The difficulty with this site is that it is nearly all polar. Its helices and loops put arginines and lysines close to aspartates and glutamates, with little exposed hydrocarbon to bury. A binder has to pay for stripping water off those groups, and a charge that suits one target residue may repel the next.

The target is a DUF732 domain-containing protein from Streptomyces, possibly just one domain of it: MSTIPSPDAGQTKTLTDALSTIKPELAEDEQRAVNRARNVCKDVQDGKDEATVTTNAVERFSGGSAGELTEAQGAEIVKAVKSAFCA

The starting binder is a nanobody (VHH): QVQLVESGGGLVQPGGSLRLSCAASGIILRVLGSGWYRQAPGKQRELVARSKVGERPHYADSVKGRFTISRDNDKSTVYLQMNSLKPEDTAVYYCNIRYLIDPYGWDHISWGQGTQVTVSS

Co-folded model of the target and the binder:
Amino acid sequence: MSTIPSPDAGQTKTLTDALSTIKPELAEDEQRAVNRARNVCKDVQDGKDEATVTTNAVERFSGGSAGELTEAQGAEIVKAVKSAFCA
Amino acid sequence: QVQLVESGGGLVQPGGSLRLSCAASGIILRVLGSGWYRQAPGKQRELVARSKVGERPHYADSVKGRFTISRDNDKSTVYLQMNSLKPEDTAVYYCNIRYLIDPYGWDHISWGQGTQVTVSS
Repeated sequence: MSTIPSPDAGQTKTLTDALSTIKPELAEDEQRAVNRARNVCKDVQDGKDEATVTTNAVERFSGGSAGELTEAQGAEIVKAVKSAFCA
Repeated sequence: QVQLVESGGGLVQPGGSLRLSCAASGIILRVLGSGWYRQAPGKQRELVARSKVGERPHYADSVKGRFTISRDNDKSTVYLQMNSLKPEDTAVYYCNIRYLIDPYGWDHISWGQGTQVTVSS
């Protein structure tokens, strides 16, 4: 599994809307949010277990204006990425 | 993929100190961040400390002022200095490193297998 989808404009809006619902700061920089989401998608497609994918999402999205994210928020991020463009 | 090996754990009395190391092997173009998590028996894994390049480190409230995360730029080694240890710090400690291996590549996150820290009188 070496091909990771890039979201189109509609998928990007779906993604950033979902991320903003979790925490507005997660989508404040659209390009960064997309890049981080594609990295989450790569973990999913590499077959990593769910706990690892979730904690990695927390690591990718935490920091800066977003501050510390919870594992629950990480799970919501993974769900958002899967729903938007990483099926 | 880069392999990580934690070391420096052990048995220590309350009030003591330990320094955990997380050594990366393999080719790293650039470190983007690193962190330490811990997991006590029967509990969920929790964040202890996180460092991102260009940002101040973040610490869990339970360890603020007692623990310090740092990194050796030359060796791709991450450290956790743990002072004033308490029995509630007893856990397996896991490190991670987020990194790039090429300029067009994906950022990767590798995890160590863990090192036991036991704080007991």

Numbering runs sequentially along each chain and follows no antibody scheme. All structures and effects here are computed, not measured, with each model judged at its interface. The parent is the best design so far.

## Lys52 to Asp, Ile109 to Phe

This double mutant is predicted to bind far more weakly, and has no reliable docked model. In the parent, Lys52 in CDR2 hydrogen-bonds to the backbone of target Glu59 and Ser62, while Ile109 in CDR3 rests on target Asn56 and Arg60. Aspartate cannot donate those bonds and phenylalanine is bulkier, so either could be responsible.

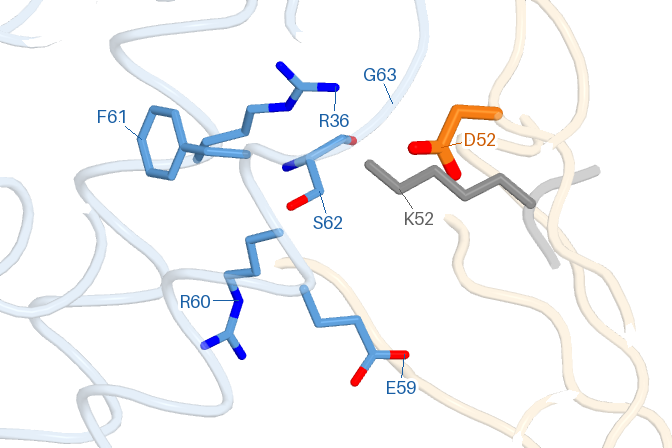
Lys52 to Asp near target Arg36, Glu59 and Ser62, with the old side chain gray, the new one orange and the target blue. Only one of the repeated predictions is pictured each time, with dashes for its possible hydrogen bonds; a bond that most other predictions lack is treated as absent in the text.

## Arg50 to Pro

Proline at this CDR2 position is predicted to weaken binding sharply. Arg50 lies against target Glu59 and forms a salt bridge with it. The mutant's placement is uncertain, but proline removes the charge and may also distort the strand.

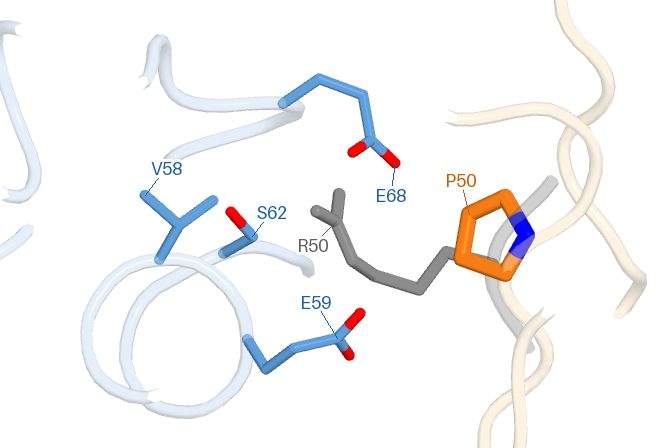
Arg50 to Pro beside target Glu59 and Glu68.

## Asp107 to Glu, Ile109 to Lys

Together, these CDR3 mutations are predicted to weaken binding greatly, leaving no trustworthy pose. Asp107 hydrogen-bonds to target Asn39 and pairs with target Arg60. Glutamate might overreach, or lysine might be repelled by that arginine, and this mutant cannot separate the two.

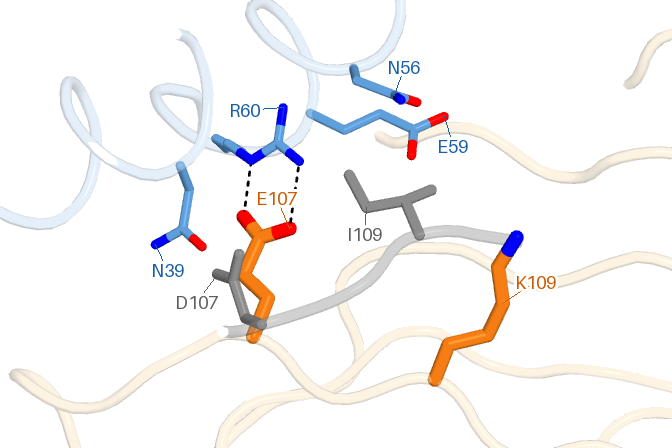
Asp107 to Glu and Ile109 to Lys near target Asn39, Asn56 and Arg60.

## Arg50 to Leu

The leucine mutant is predicted to bind more weakly, again without a dependable pose. Leucine suits a strand better than proline but is equally unable to pair with target Glu59, which suggests that the salt bridge itself matters.

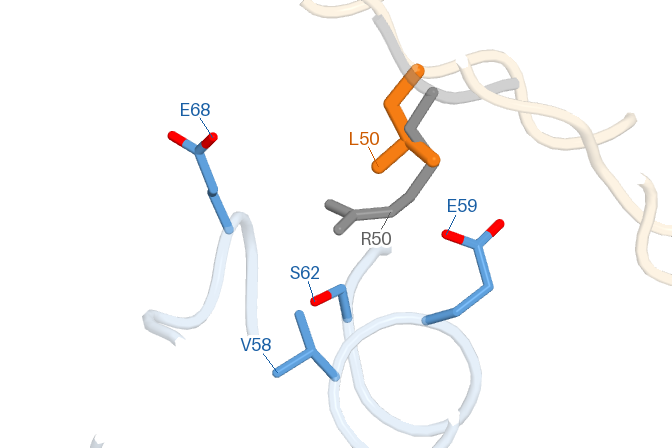
Arg50 to Leu beside target Val58, Glu59 and Glu68.

## Ile109 to Thr

Predicted binding falls steeply with threonine, and the docking becomes uncertain. Threonine keeps isoleucine's branching but is smaller and more polar, so it probably fills the space against target Asn56 and Arg60 poorly.

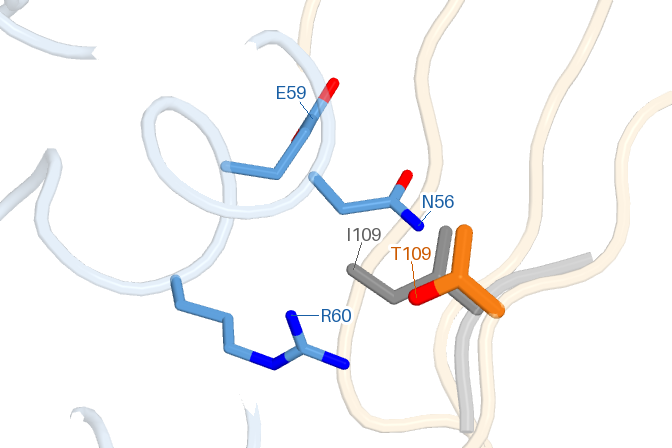
Ile109 to Thr against target Asn56 and Arg60.

## Ile109 to Arg

Arginine is predicted to bind much more weakly too. With no credible pose to inspect, I can only infer that a long, positive side chain is a poor substitute for compact packing on target Arg60.

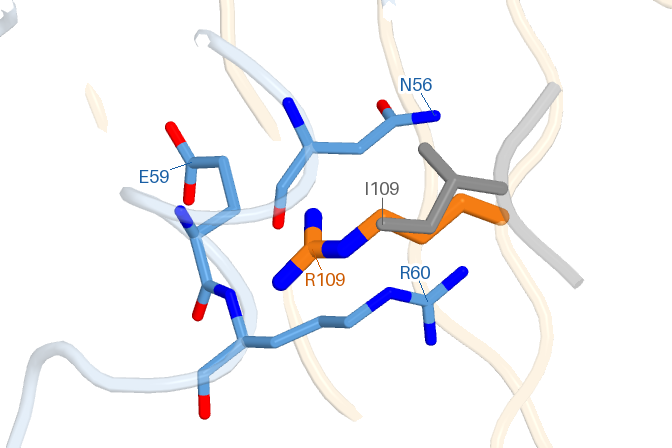
Ile109 to Arg near target Asn56, Glu59 and Arg60.

## His58 to Tyr, Trp106 to Ile

This pair leaves predicted binding about the same, and the parent stays. In CDR2, Tyr58 lies on target Glu68 as histidine does. In CDR3, Ile106 keeps tryptophan's contacts with target Ile4, Asn39 and Lys42 but loses Arg38. Both mutations may be neutral, or they may cancel.

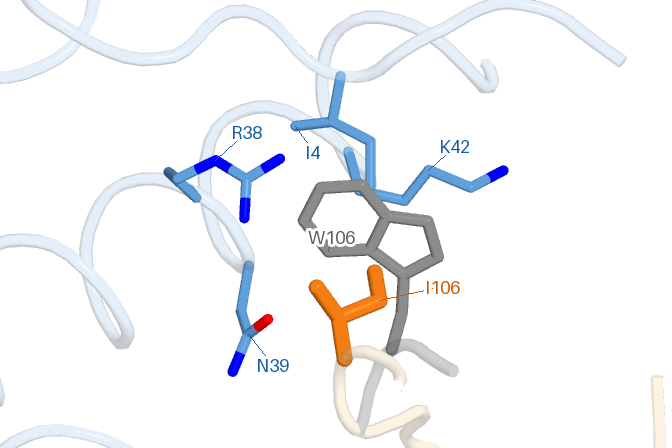
Trp106 to Ile among target Ile4, Arg38, Asn39 and Lys42.

## Leu29 to Pro

This CDR1 mutation is predicted to strengthen binding, and it joins the parent. Neither residue makes lasting contact with the target. Elsewhere, target Asn39 gains a hydrogen bond to the binder's Gly105 backbone and loses one to Asp107. An indirect effect on loop shape is possible, but the contacts don't explain the gain.

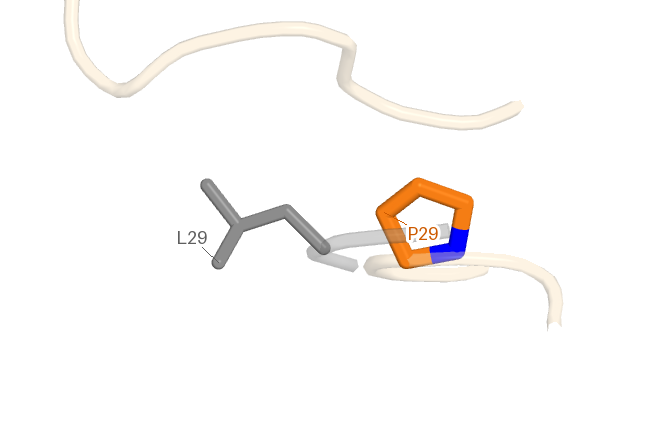
Leu29 to Pro, with no target residue near enough to draw.

## Lys52 to Asn

Asparagine makes little difference to predicted binding and is not kept. Lysine's hydrogen bond to the target Ser62 backbone gives way to a light touch on target Ser62 and Gly63. The binder's Asn96 gains a hydrogen bond to target Glu59, perhaps compensating. Lysine therefore looks dispensable here.

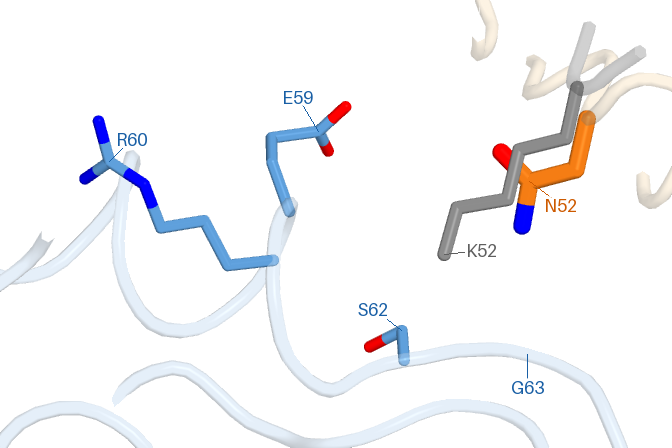
Lys52 to Asn beside target Ser62 and Gly63.

## Asp107 to Thr

Threonine here is predicted to weaken binding. The salt bridge to target Arg60 is replaced by a backbone hydrogen bond, and the binder's Arg98 stops leaning on that arginine. Asp107's negative charge probably helps these two positive side chains sit together.

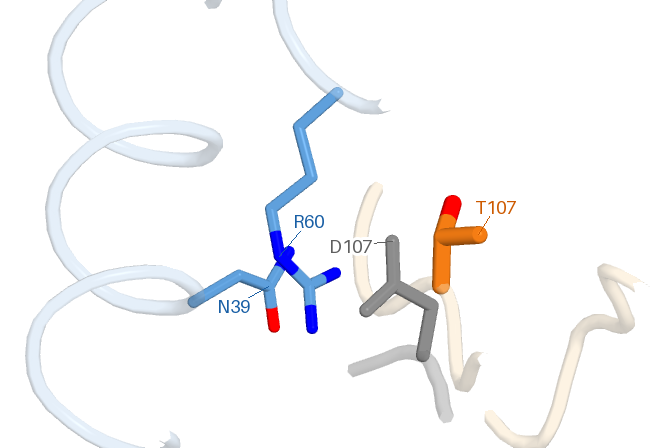
Asp107 to Thr near target Asn39 and Arg60.

## Ile109 to Asp

The aspartate mutant is predicted to bind far more weakly and does not settle into a convincing pose. An acid near target Arg60 looks attractive on paper, but it sacrifices isoleucine's packing and also sits near target Glu59.

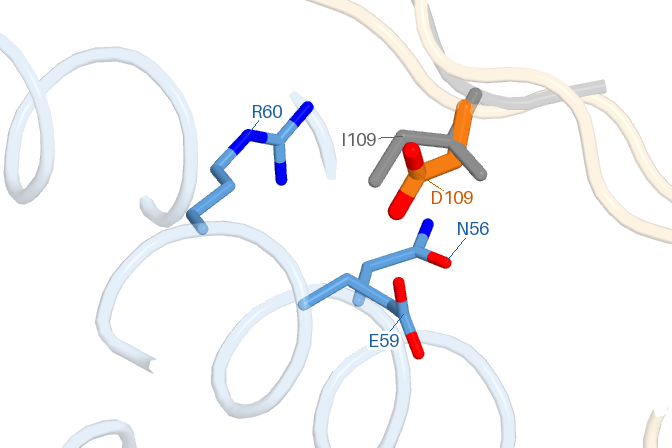
Ile109 to Asp, overlaid on the parent's pose, with target Asn56, Glu59 and Arg60.

## His58 to Asn

Predicted binding weakens with asparagine. It stays against target Glu68 and even adds a hydrogen bond to it, so the contacts alone don't explain the loss. A ring may cover the glutamate better, while an exposed hydrogen bond gains little over water.

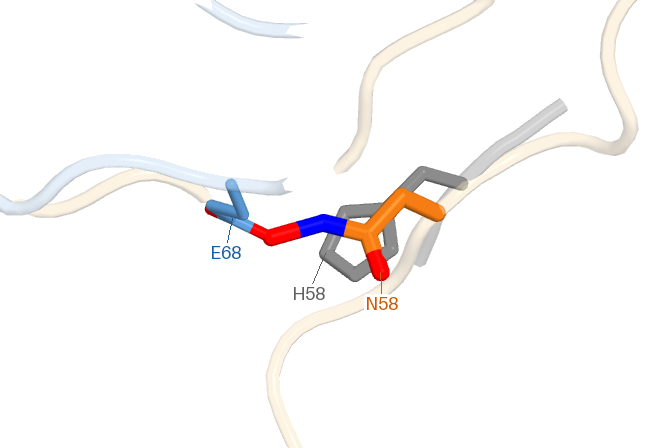
His58 to Asn beside target Glu68.

## Ile109 to Leu

Even leucine is predicted to weaken binding severely. It keeps contact with target Asn56 but shifts from target Arg60 to Glu59, and the binder's Gly105 loses its backbone hydrogen bond to target Asn39. Since the two side chains are isomers, the position seems to demand a particular shape.

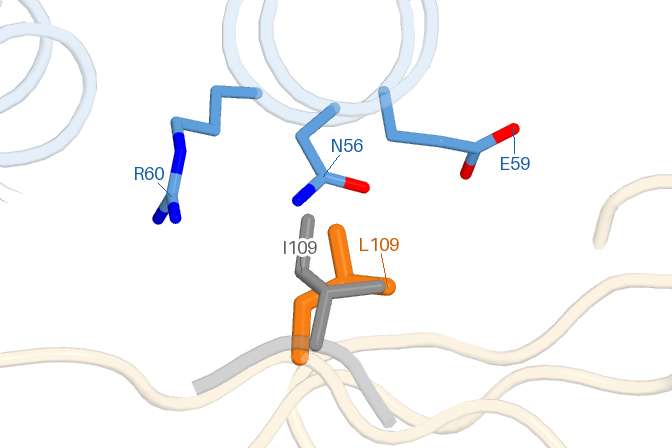
Ile109 to Leu among target Asn56, Glu59 and Arg60.

## His108 to Gln

With glutamine at this CDR3 position, the nanobody is predicted to bind more tightly, and the mutation is carried forward. Histidine grazes target Lys42, whereas glutamine grazes target Lys48, and the binder's Trp106 now reaches target Met1. These small shifts offer no firm explanation.

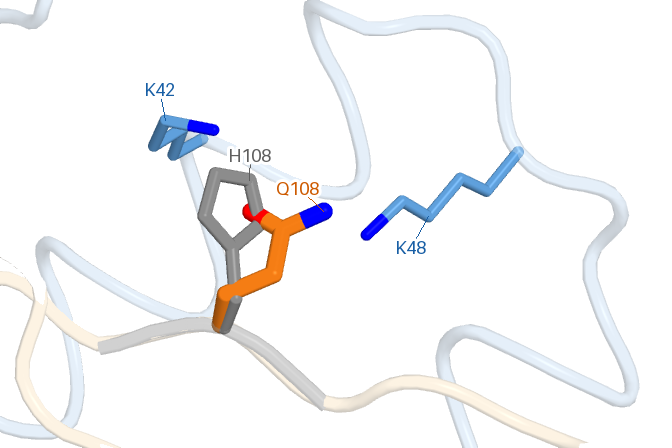
His108 to Gln near target Lys42 and Lys48.

## Trp106 to Ile

Made alone in the current parent, this mutation is predicted to strengthen binding and is kept. Isoleucine holds on to target Ile4 and Lys42, giving up Met1, Arg38 and Asn39, while the binder's Gln108 gains a hydrogen bond to target Lys42. A smaller side chain may let the loop seat better. The earlier neutral result included Tyr58 and a different parent, so context may matter.

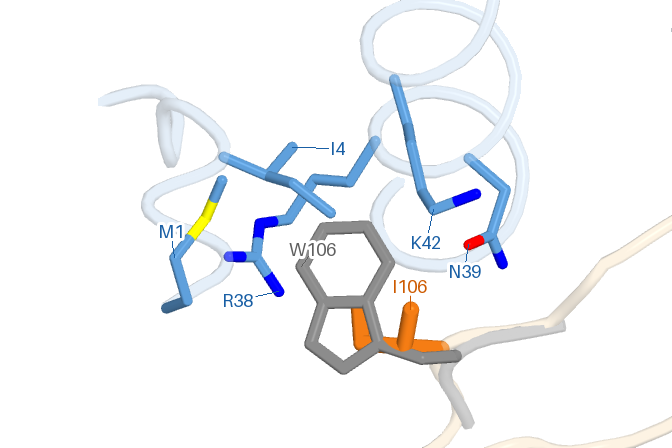
Trp106 to Ile with target Met1, Ile4, Arg38, Asn39 and Lys42.

## Val53 to Thr

Predicted binding is essentially unchanged, so valine stays. The two side chains are similar in shape, and neither touches the target consistently from this CDR2 position.

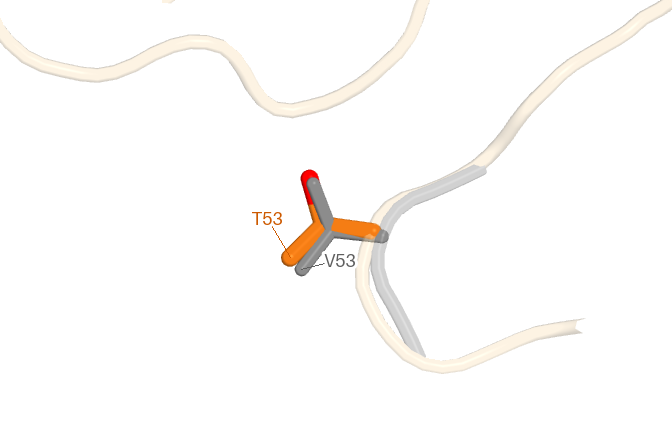
Val53 to Thr, with no target residue within drawing range.

## Ile109 to Tyr

Tyrosine is predicted to bind much more weakly. It retains contact with target Asn56 and Arg60, and also lies against and hydrogen-bonds to target Glu59. That glutamate gains a hydrogen bond from the binder's Asn96 but loses its salt bridge to Arg50. The oversized ring apparently disrupts a more valuable interaction.

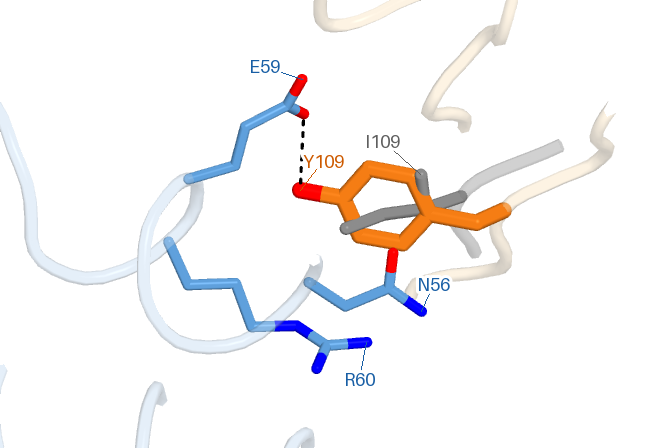
Ile109 to Tyr among target Asn56, Glu59 and Arg60.

## Arg98 to His, Gln108 to Glu

These CDR3 mutations are together predicted to strengthen binding, and both enter the parent. His98 still rests on target Arg60, without arginine's like-charge clash with target Arg36 and Arg60. Glu108 exchanges a hydrogen bond to target Lys42 for salt bridges to Lys42 and Lys48, although target Asp43 and Asp46 are close. The binder's Asp107 also regains its hydrogen bond to target Asn39. Better charge matching is the likely reason, but neither mutation can be credited alone.

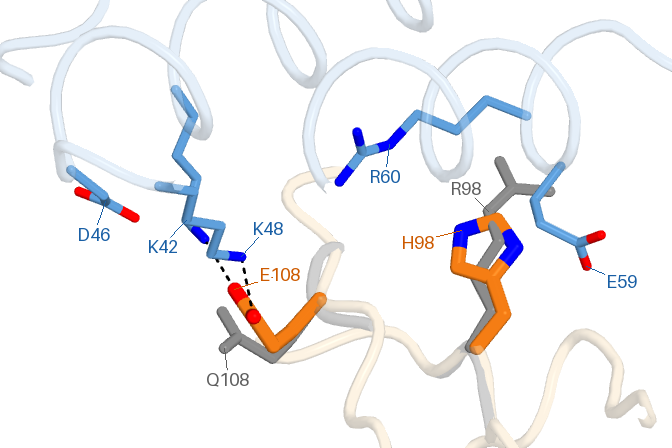
Arg98 to His and Gln108 to Glu near target Lys42, Asp46, Lys48 and Arg60.

## Ile106 to Leu

The leucine mutant is predicted to bind about as well as the parent, which is retained. Both side chains pack against target Ile4 and Lys42, suggesting that branching matters less here than at binder position 109.

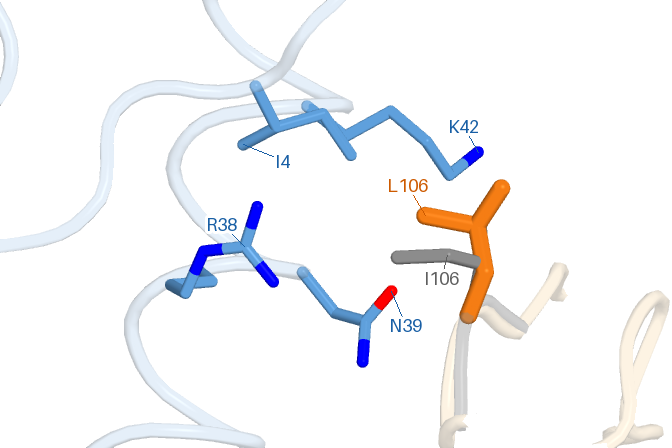
Ile106 to Leu against target Ile4 and Lys42.

## What the target wants

The best design carries Pro29, His98, Ile106 and Glu108. It has a confidently modelled interface and is predicted to bind far more tightly than the starting nanobody.

Its sequence is: QVQLVESGGGLVQPGGSLRLSCAASGIIPRVLGSGWYRQAPGKQRELVARSKVGERPHYADSVKGRFTISRDNDKSTVYLQMNSLKPEDTAVYYCNIHYLIDPYGIDEISWGQGTQVTVSS

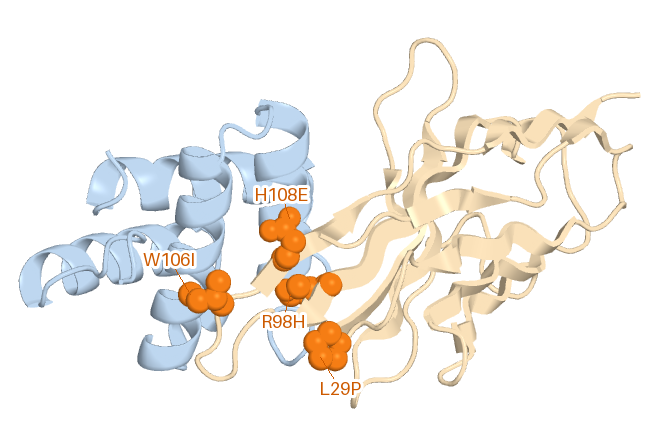
The whole complex, with the target pale blue, the binder pale orange and the mutated side chains as orange spheres.

The predictions favor a binder with Ile109 against target Asn56 and Arg60, flanked by specific charge pairs: Arg50 with target Glu59 and Glu68, and Asp107 with target Arg60. They also favor a medium aliphatic residue at binder position 106, a ring at 58 and, as a pair, His98 near target Arg60 with Glu108 facing the target lysines. Pro29 helps for unclear reasons.

Framework Tyr37 and Trp111 pack on target Thr55 and hydrogen-bond to target Glu59 and Asn56 respectively, while the binder's Glu55 meets the target loop at Gly63 and Gly64. These positions are untested.

The models argue against replacing Ile109, even with leucine, and against removing the charge from Arg50 or Asp107. They also warn against chasing extra hydrogen bonds, since Asn58 and Tyr109 both add them and are still predicted to bind more weakly.